# Interface edits in a nanobody designed against a helix-turn-helix regulator

The target was a helix-turn-helix transcriptional regulator from Bacillaceae.

Target sequence: MKHIGEKIKDLRLKHGMTLKELGDAIEFNYSNLSKIERGHRKPAIEFLQRLAHYFKVEMSYFFNGQKYLQDEENIEEYQLIDLIEEMKRKNISYEELLEMIRKLDDMKNQVE

Starting nanobody, numbered sequentially rather than by an antibody scheme: EVQLVESGGGLVQAGGSLRLSCVASGIIPDNSQLAWYRQPPGNERDWVATIEDGDLYYADSVKGRFTVSRDNAKNTLYLQMNSLEPEDTATYYCWDFRNKIWGQGTLVTVSS

In silico complex, binder last:
Amino acid sequence: MKHIGEKIKDLRLKHGMTLKELGDAIEFNYSNLSKIERGHRKPAIEFLQRLAHYFKVEMSYFFNGQKYLQDEENIEEYQLIDLIEEMKRKNISYEELLEMIRKLDDMKNQVE
Amino acid sequence: EVQLVESGGGLVQAGGSLRLSCVASGIIPDNSQLAWYRQPPGNERDWVATIEDGDLYYADSVKGRFTVSRDNAKNTLYLQMNSLEPEDTATYYCWDFRNKIWGQGTLVTVSS
């Protein structure tokens, strides 16, 4: 089972980068990056978004539902990030999403 | 001024073992970050293993089968490859993260 910090390190190493190089590339302090990779600091959502953009991977790369459902206290935030990215990919606006939520709610109550 | 020369490649049957060597012609500090990568025929270069400050990191596909090590007195990085599979067939390259240099590569062919 890999922690999110280990996934970040693997991605950096796959691209042949030092901590300093990655920190410079995403404008992030590489000492804090080192702490995140080693599991001594939790990565912020903004940090993961920058990594995903830089390496051209989906936010889901940092989460394996099977491997990170346990004890992951930021799971709702990551789920929201995935939703926002999907909305962008499908060109769905906030208003459209709210309308679809209302329709779903209506469908649930339709059984009345 | 640093040059890397890989050796130890060859033809081996599946299940066999090989040890690759990467000899540096310059001074490599004890804390330098060194790695093995491989390029399968017709494919992109893939990360295999990294040694960083004595810590060892492996790609999932080789974990438990490959061991990276170094001999600082001989300026040599090693890759011990056990339980070889045909999918391990590739040209293996040594990488120095600091100097940004590759070796010339050594070909490993694993026959079924």

Every effect reported here rests on a model's assessment of a predicted interface, so structures and outcomes alike were computed, not measured.

## 1. F97W

For the binder carrying F97W in CDR3, predicted association with the target was disfavored relative to the parent sequence, here the starting design. Neither could be placed reliably on the target, so no contact explained the cost of the larger ring. F97 was retained.

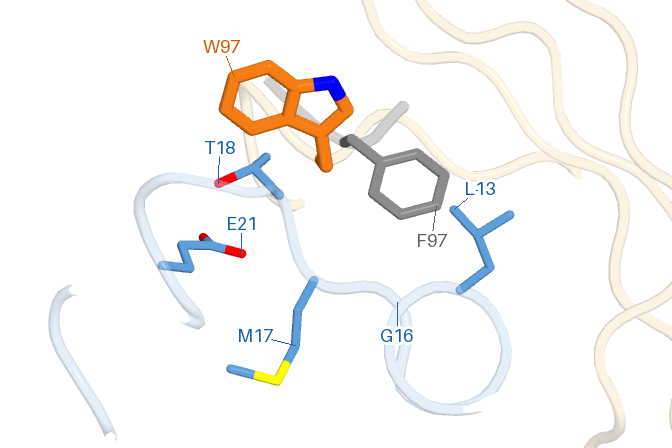
F97W is shown with target L13, G16, M17, T18 and E21, with the old side chain gray, the new one orange and target residues blue. Only one of the repeated predictions is pictured each time, with dashes for its possible hydrogen bonds; the discussion ignores those that don't recur across predictions.

## 2. Q33Y

Model output for Q33Y in CDR1 indicated essentially unaltered binding. The parent sequence had no dependable contacts to compare, and although the new tyrosine rested against target T18, this brought no clear advantage. The edit was not kept.

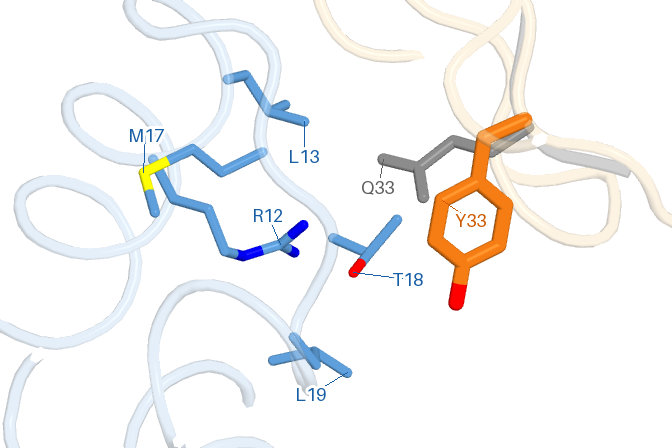
Q33Y is shown with target R12, L13, M17, T18 and L19.

## 3. Y57A

Introducing Y57A in CDR2 was predicted to leave binding about the same. The binding mode remained uncertain, but the aromatic ring apparently contributed little in this background. The parent sequence stood.

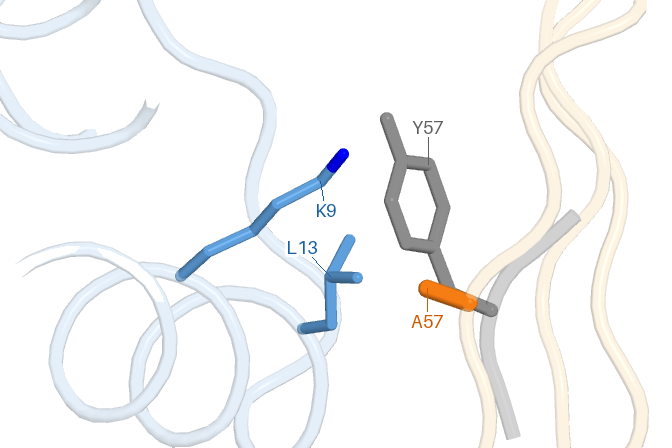
Y57A is shown with target K9 and L13.

## 4. Y57E

The next edit, Y57E, worsened predicted binding and was dropped. No reliable geometry emerged before or after. Since alanine had been tolerated, the added carboxylate was a likelier cause than the missing ring.

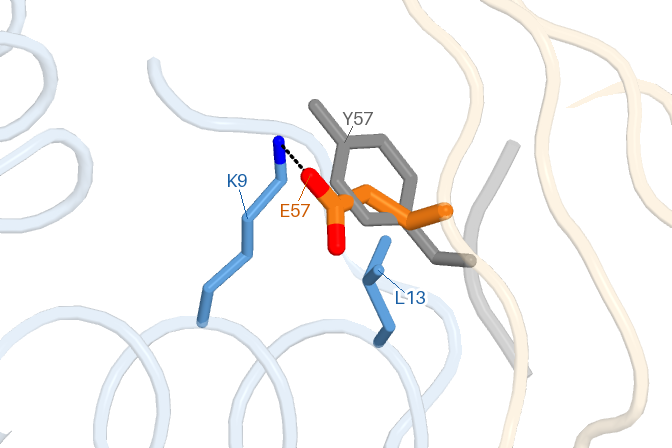
Y57E is shown with target K9 and L13.

## 5. K100I

Here K100I in CDR3 lowered modelled binding and was discarded. A flexible cation gave way to a branched hydrocarbon, but neither binder docked clearly enough to reveal a lost contact.

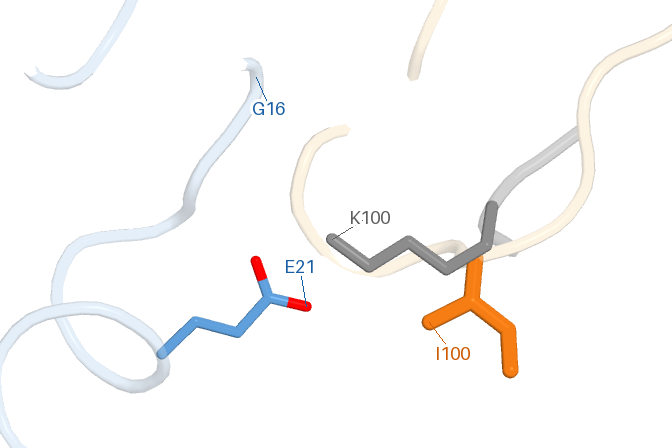
K100I is shown with target G16 and E21.

## 6. K100N

The K100N variant was expected to show weaker binding than the parent sequence and was set aside. Its placement was also unresolved, though the result suggested that polarity alone could not replace lysine.

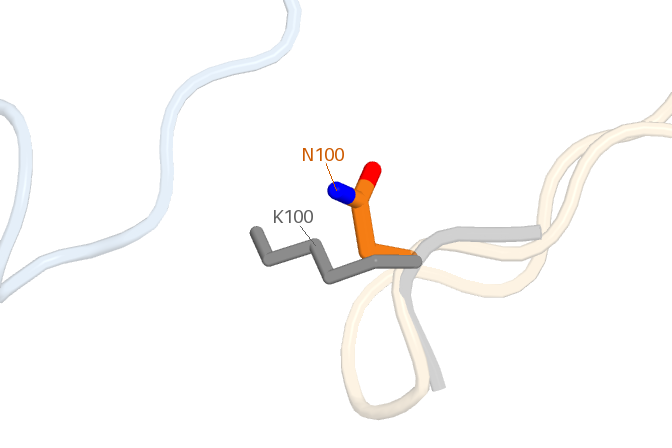
K100N is shown with the old binder laid onto the new pose and no target residue close enough to draw.

## 7. K100T

For the binder carrying K100T, computed association was disfavored relative to the parent sequence, again without interpretable contacts. Three shorter, neutral replacements had now fared worse, suggesting a role for lysine's charge or reach. Binder K100 stayed.

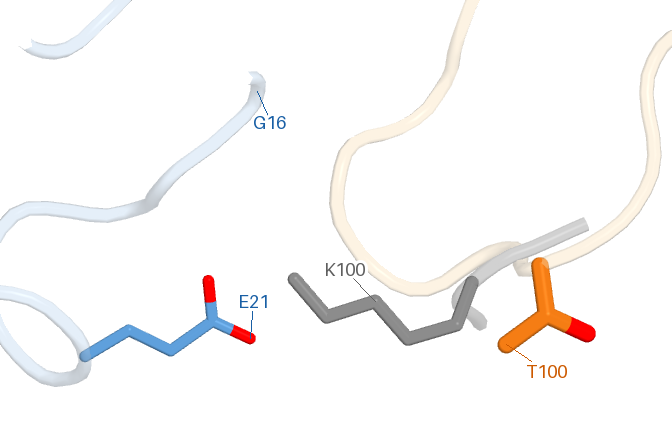
K100T is shown with target G16 and E21.

## 8. T50S

Model output for T50S in CDR2 indicated impaired binding, so threonine was kept. Serine preserved the hydroxyl but lacked the methyl group, whose role could not be established without a trustworthy complex.

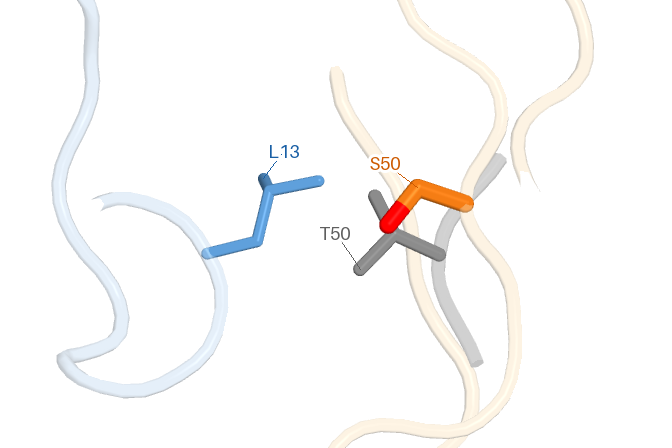
T50S is shown with target L13.

## 9. Y57R

Introducing Y57R was predicted to lower binding, and the edit was rejected. Contacts remained undefined. With both glutamate and arginine disfavored, binder position 57 seemed to tolerate neither charge in this background.

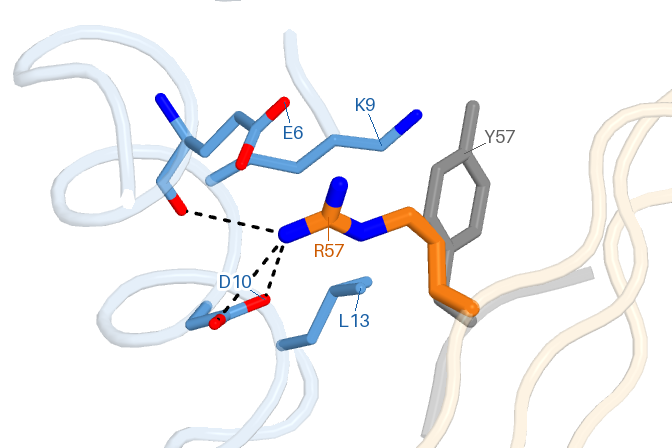
Y57R is shown with target E6, K9, D10 and L13.

## 10. Y58H

The neighboring CDR2 edit, Y58H, improved predicted binding and entered the parent sequence. The previously unplaced binder now had a defined position, yet its H58 made no consistent contact with the target. Direct contacts therefore did not explain the gain, which may have come through the conformation of the loop.

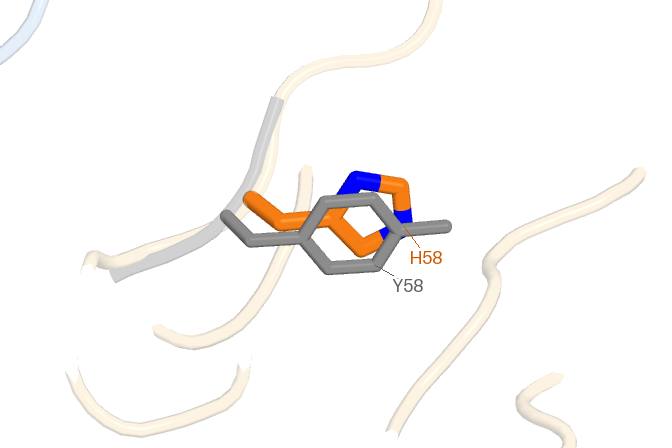
Y58H is shown with no target residue close enough to draw.

## 11. Y57D

Here Y57D sharply lowered modelled binding and was not adopted. Binder Y57 had hydrogen-bonded to target K9 and lain against K9 and L13, whereas the aspartate variant had no reliable placement. In that arrangement, a short carboxylate probably made a poor neighbor for the leucine.

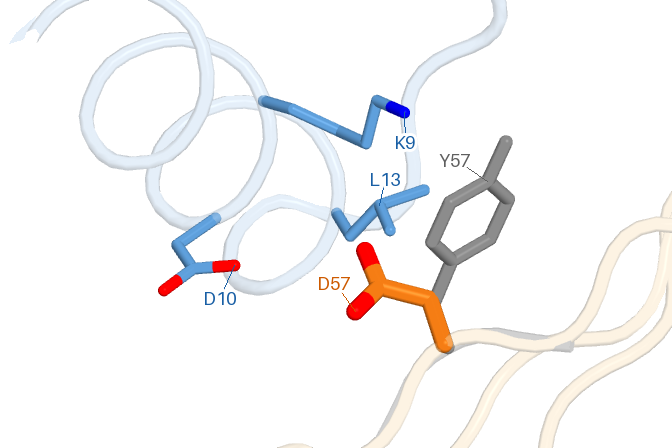
Y57D is shown with target K9, D10 and L13, with the variant laid onto the earlier design's pose.

## 12. F97V

The F97V variant was expected to bind on par with the parent sequence, which remained unchanged. Binder F97 had covered target L13, G16, M17 and T18, while valine reached only G16 and M17. A new salt bridge between binder framework residue D46 and target K14 may have offset the smaller footprint.

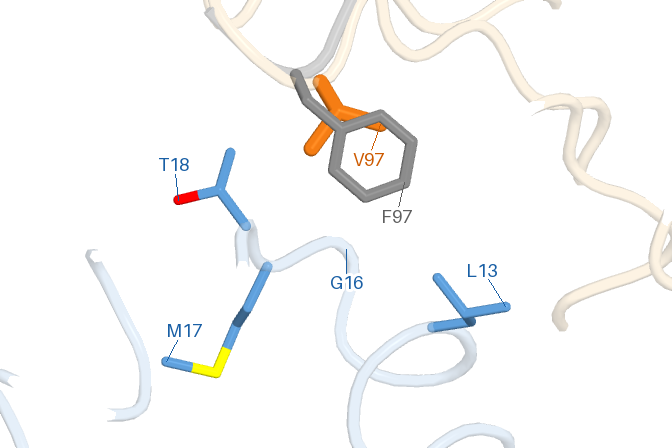
F97V is shown with target L13, G16, M17 and T18.

## 13. Y57I

For the binder carrying Y57I, predicted association was on par with the parent sequence. Isoleucine lost tyrosine's hydrogen bond to target K9 but preserved the packing against K9 and L13. Nonpolar contact thus appeared to matter more than the hydroxyl in this pose. The edit was not carried forward.

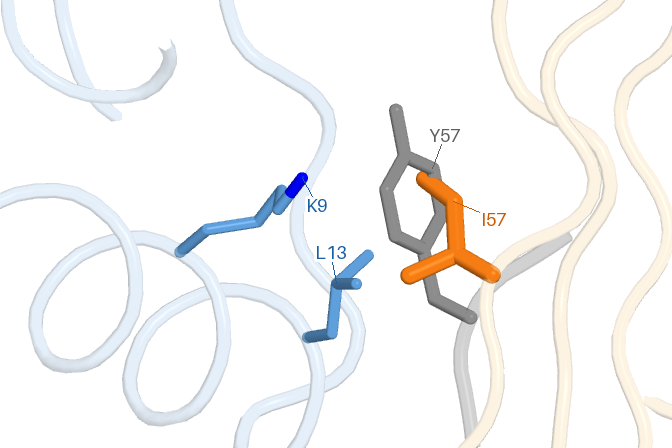
Y57I is shown with target K9 and L13.

## 14. E52D

Model output for E52D in CDR2 indicated severely impaired binding. Binder E52 had formed a salt bridge with target R12, despite lying near the like charge of target E37. With aspartate, the complex was no longer well defined. The charge was unchanged, so the reach of glutamate's extra methylene probably mattered, and E52 was retained.

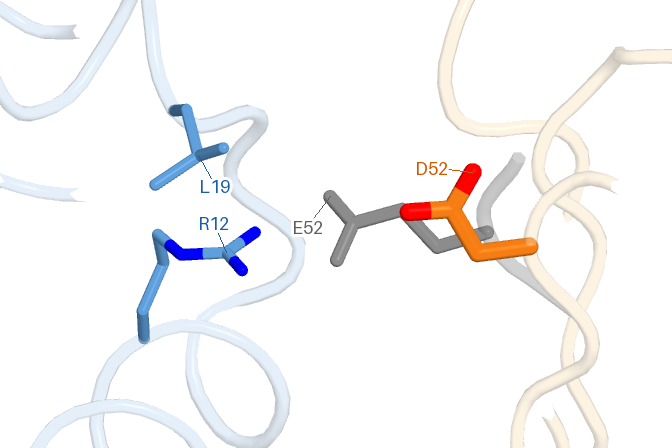
E52D is shown with target R12 and L19.

## 15. Q33F and F97V

Introducing Q33F and F97V together was predicted to raise binding, and both joined the parent sequence. Binder Q33 had touched only target T18, whereas phenylalanine also met the hydrophobic L13 and M17. Binder V97 again kept only target G16 and M17, and the bridge from binder D46 to target K14 reappeared. Binder E52 no longer lay close to target E37.

Because F97V alone had been neutral, the gain probably depended on Q33F, by itself or in concert with valine. The earlier Q33Y had not helped, but it carried an extra hydroxyl, sat in a different background and contacted only target T18.

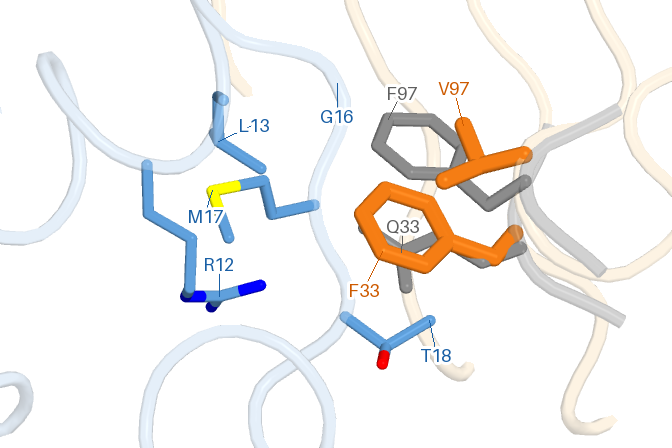
Q33F and F97V are shown with target R12, L13, G16, M17 and T18.

## 16. T50F and R98S

The pairing of T50F in CDR2 with R98S in CDR3 greatly worsened predicted binding and was discarded. Binder T50 had sat against target L13, and binder R98 had only grazed target T18. The variant could not be docked convincingly. Crowding by the new ring was plausible, but neither edit was tested alone, so the loss could not be assigned.

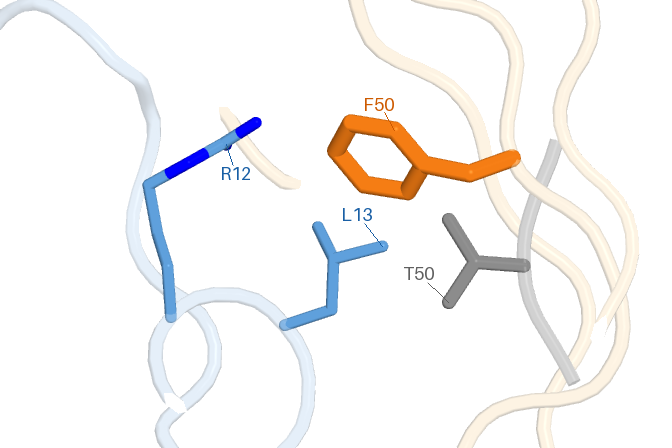
T50F is shown with target R12 and L13.

## 17. V97K

Here V97K lowered computed binding, and valine stayed. Lysine exchanged valine's packing against target G16 and M17 for a hydrogen bond to the G16 backbone, contact with T18 and a salt bridge with E21. Binder F33 and W95 also gained contact with target G16.

However, the salt bridges from binder K100 to target E21 and from binder D46 to target K14 disappeared, as did the hydrogen bond from binder Y57 to target K9. The new lysine seemed to take over an acid that already had a partner, at a cost elsewhere.

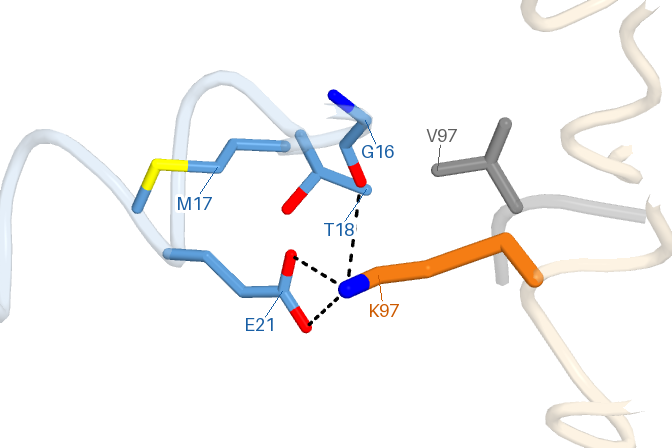
V97K is shown with target G16, M17, T18 and E21.

## 18. Y57D

The Y57D variant, now made alongside Q33F, Y58H and F97V, was expected to show far stronger binding than the parent sequence and replaced it. The pose shifted. Where tyrosine had hydrogen-bonded to target K9 and leaned on K9 and L13, aspartate formed salt bridges with target K9 and R38 and lay against R38.

In the framework, binder Y37 traded hydrogen bonds to the backbone of target L13 and G16 for one to D10 and contact with K14. Binder D46 lost its bridge to target K14 and met target K2. An edit that had been strongly disfavored before Q33F and F97V thus became favorable, probably because the shifted pose placed the carboxylate by two cations and away from the leucine.

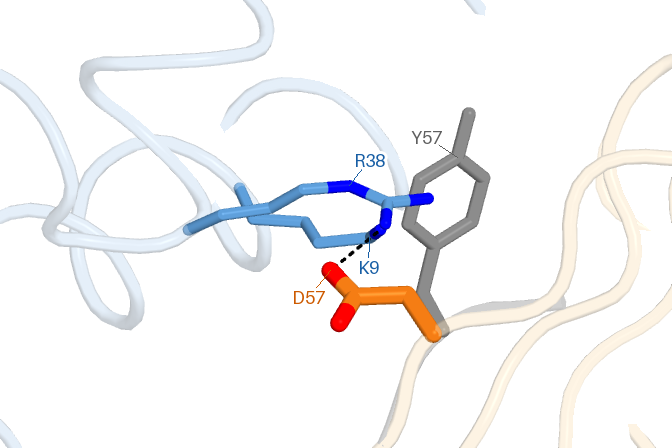
Y57D is shown with target K9 and R38, with the old binder laid onto the new pose.

## 19. K100Y

For the binder carrying K100Y, predicted association was strongly disfavored relative to the parent sequence, and lysine was kept. Binder K100 had rested on target H15, while tyrosine contacted both H15 and G16 and hydrogen-bonded to their backbones. Binder D60 gained contact with target H3, but binder W95 lost its hydrogen bond to the backbone of target L13.

These changes did not readily explain so large a penalty. The lost bond may have contributed, as may the removal of positive charge common to every edit at this position.

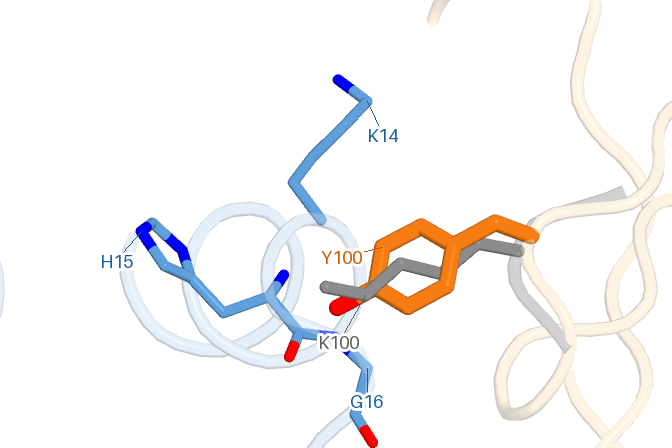
K100Y is shown with target K14, H15 and G16.

## The final design and what the target favors

The best design overall was variant 18, carrying Q33F, Y57D, Y58H and F97V. Its predicted binding was far better than that of the starting design, although its interface was modelled with only moderate confidence.

Final sequence: EVQLVESGGGLVQAGGSLRLSCVASGIIPDNSFLAWYRQPPGNERDWVATIEDGDLDHADSVKGRFTVSRDNAKNTLYLQMNSLEPEDTATYYCWDVRNKIWGQGTLVTVSS

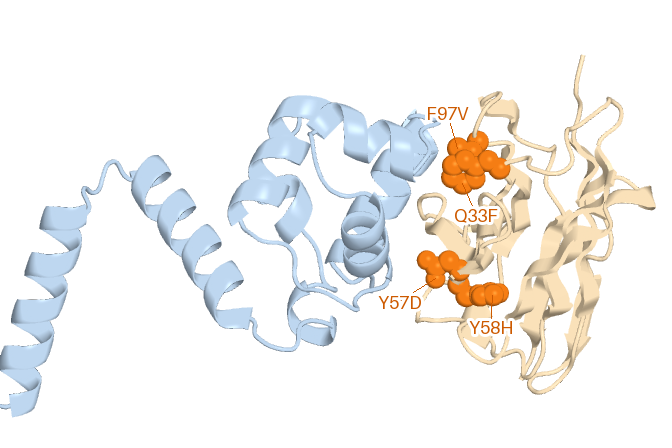
The whole final complex is shown with the target pale blue, the binder pale orange and the side chains that differ from the start as orange spheres.

The predictions favored a binder that surrounded target L13 and the adjacent G16 to T18 loop with largely nonpolar side chains: phenylalanine at 33, a compact valine at 97, threonine at 50 and framework W47. Beside this patch they favored acids matched to the target's basic residues, with glutamate at 52 reaching R12 and aspartate at 57 pairing with K9 and R38. That aspartate was favored only once F33 and V97 were present. Histidine at 58 also helped, apparently indirectly.

Other modelled contacts supported the interface without being tested individually. Binder Y37 hydrogen-bonded to target D10 and binder W95 to the backbone of target L13, while binder D46 and R98 formed salt bridges with target K2 and E21, respectively.

On the binder, the predictions argued against shortening E52, trimming T50 to serine, combining T50F with R98S, placing tryptophan or lysine at 97, and replacing K100. They also disfavored a charge at 57 in the earlier backgrounds, so the value of a side chain had to be judged together with the sequence and pose around it.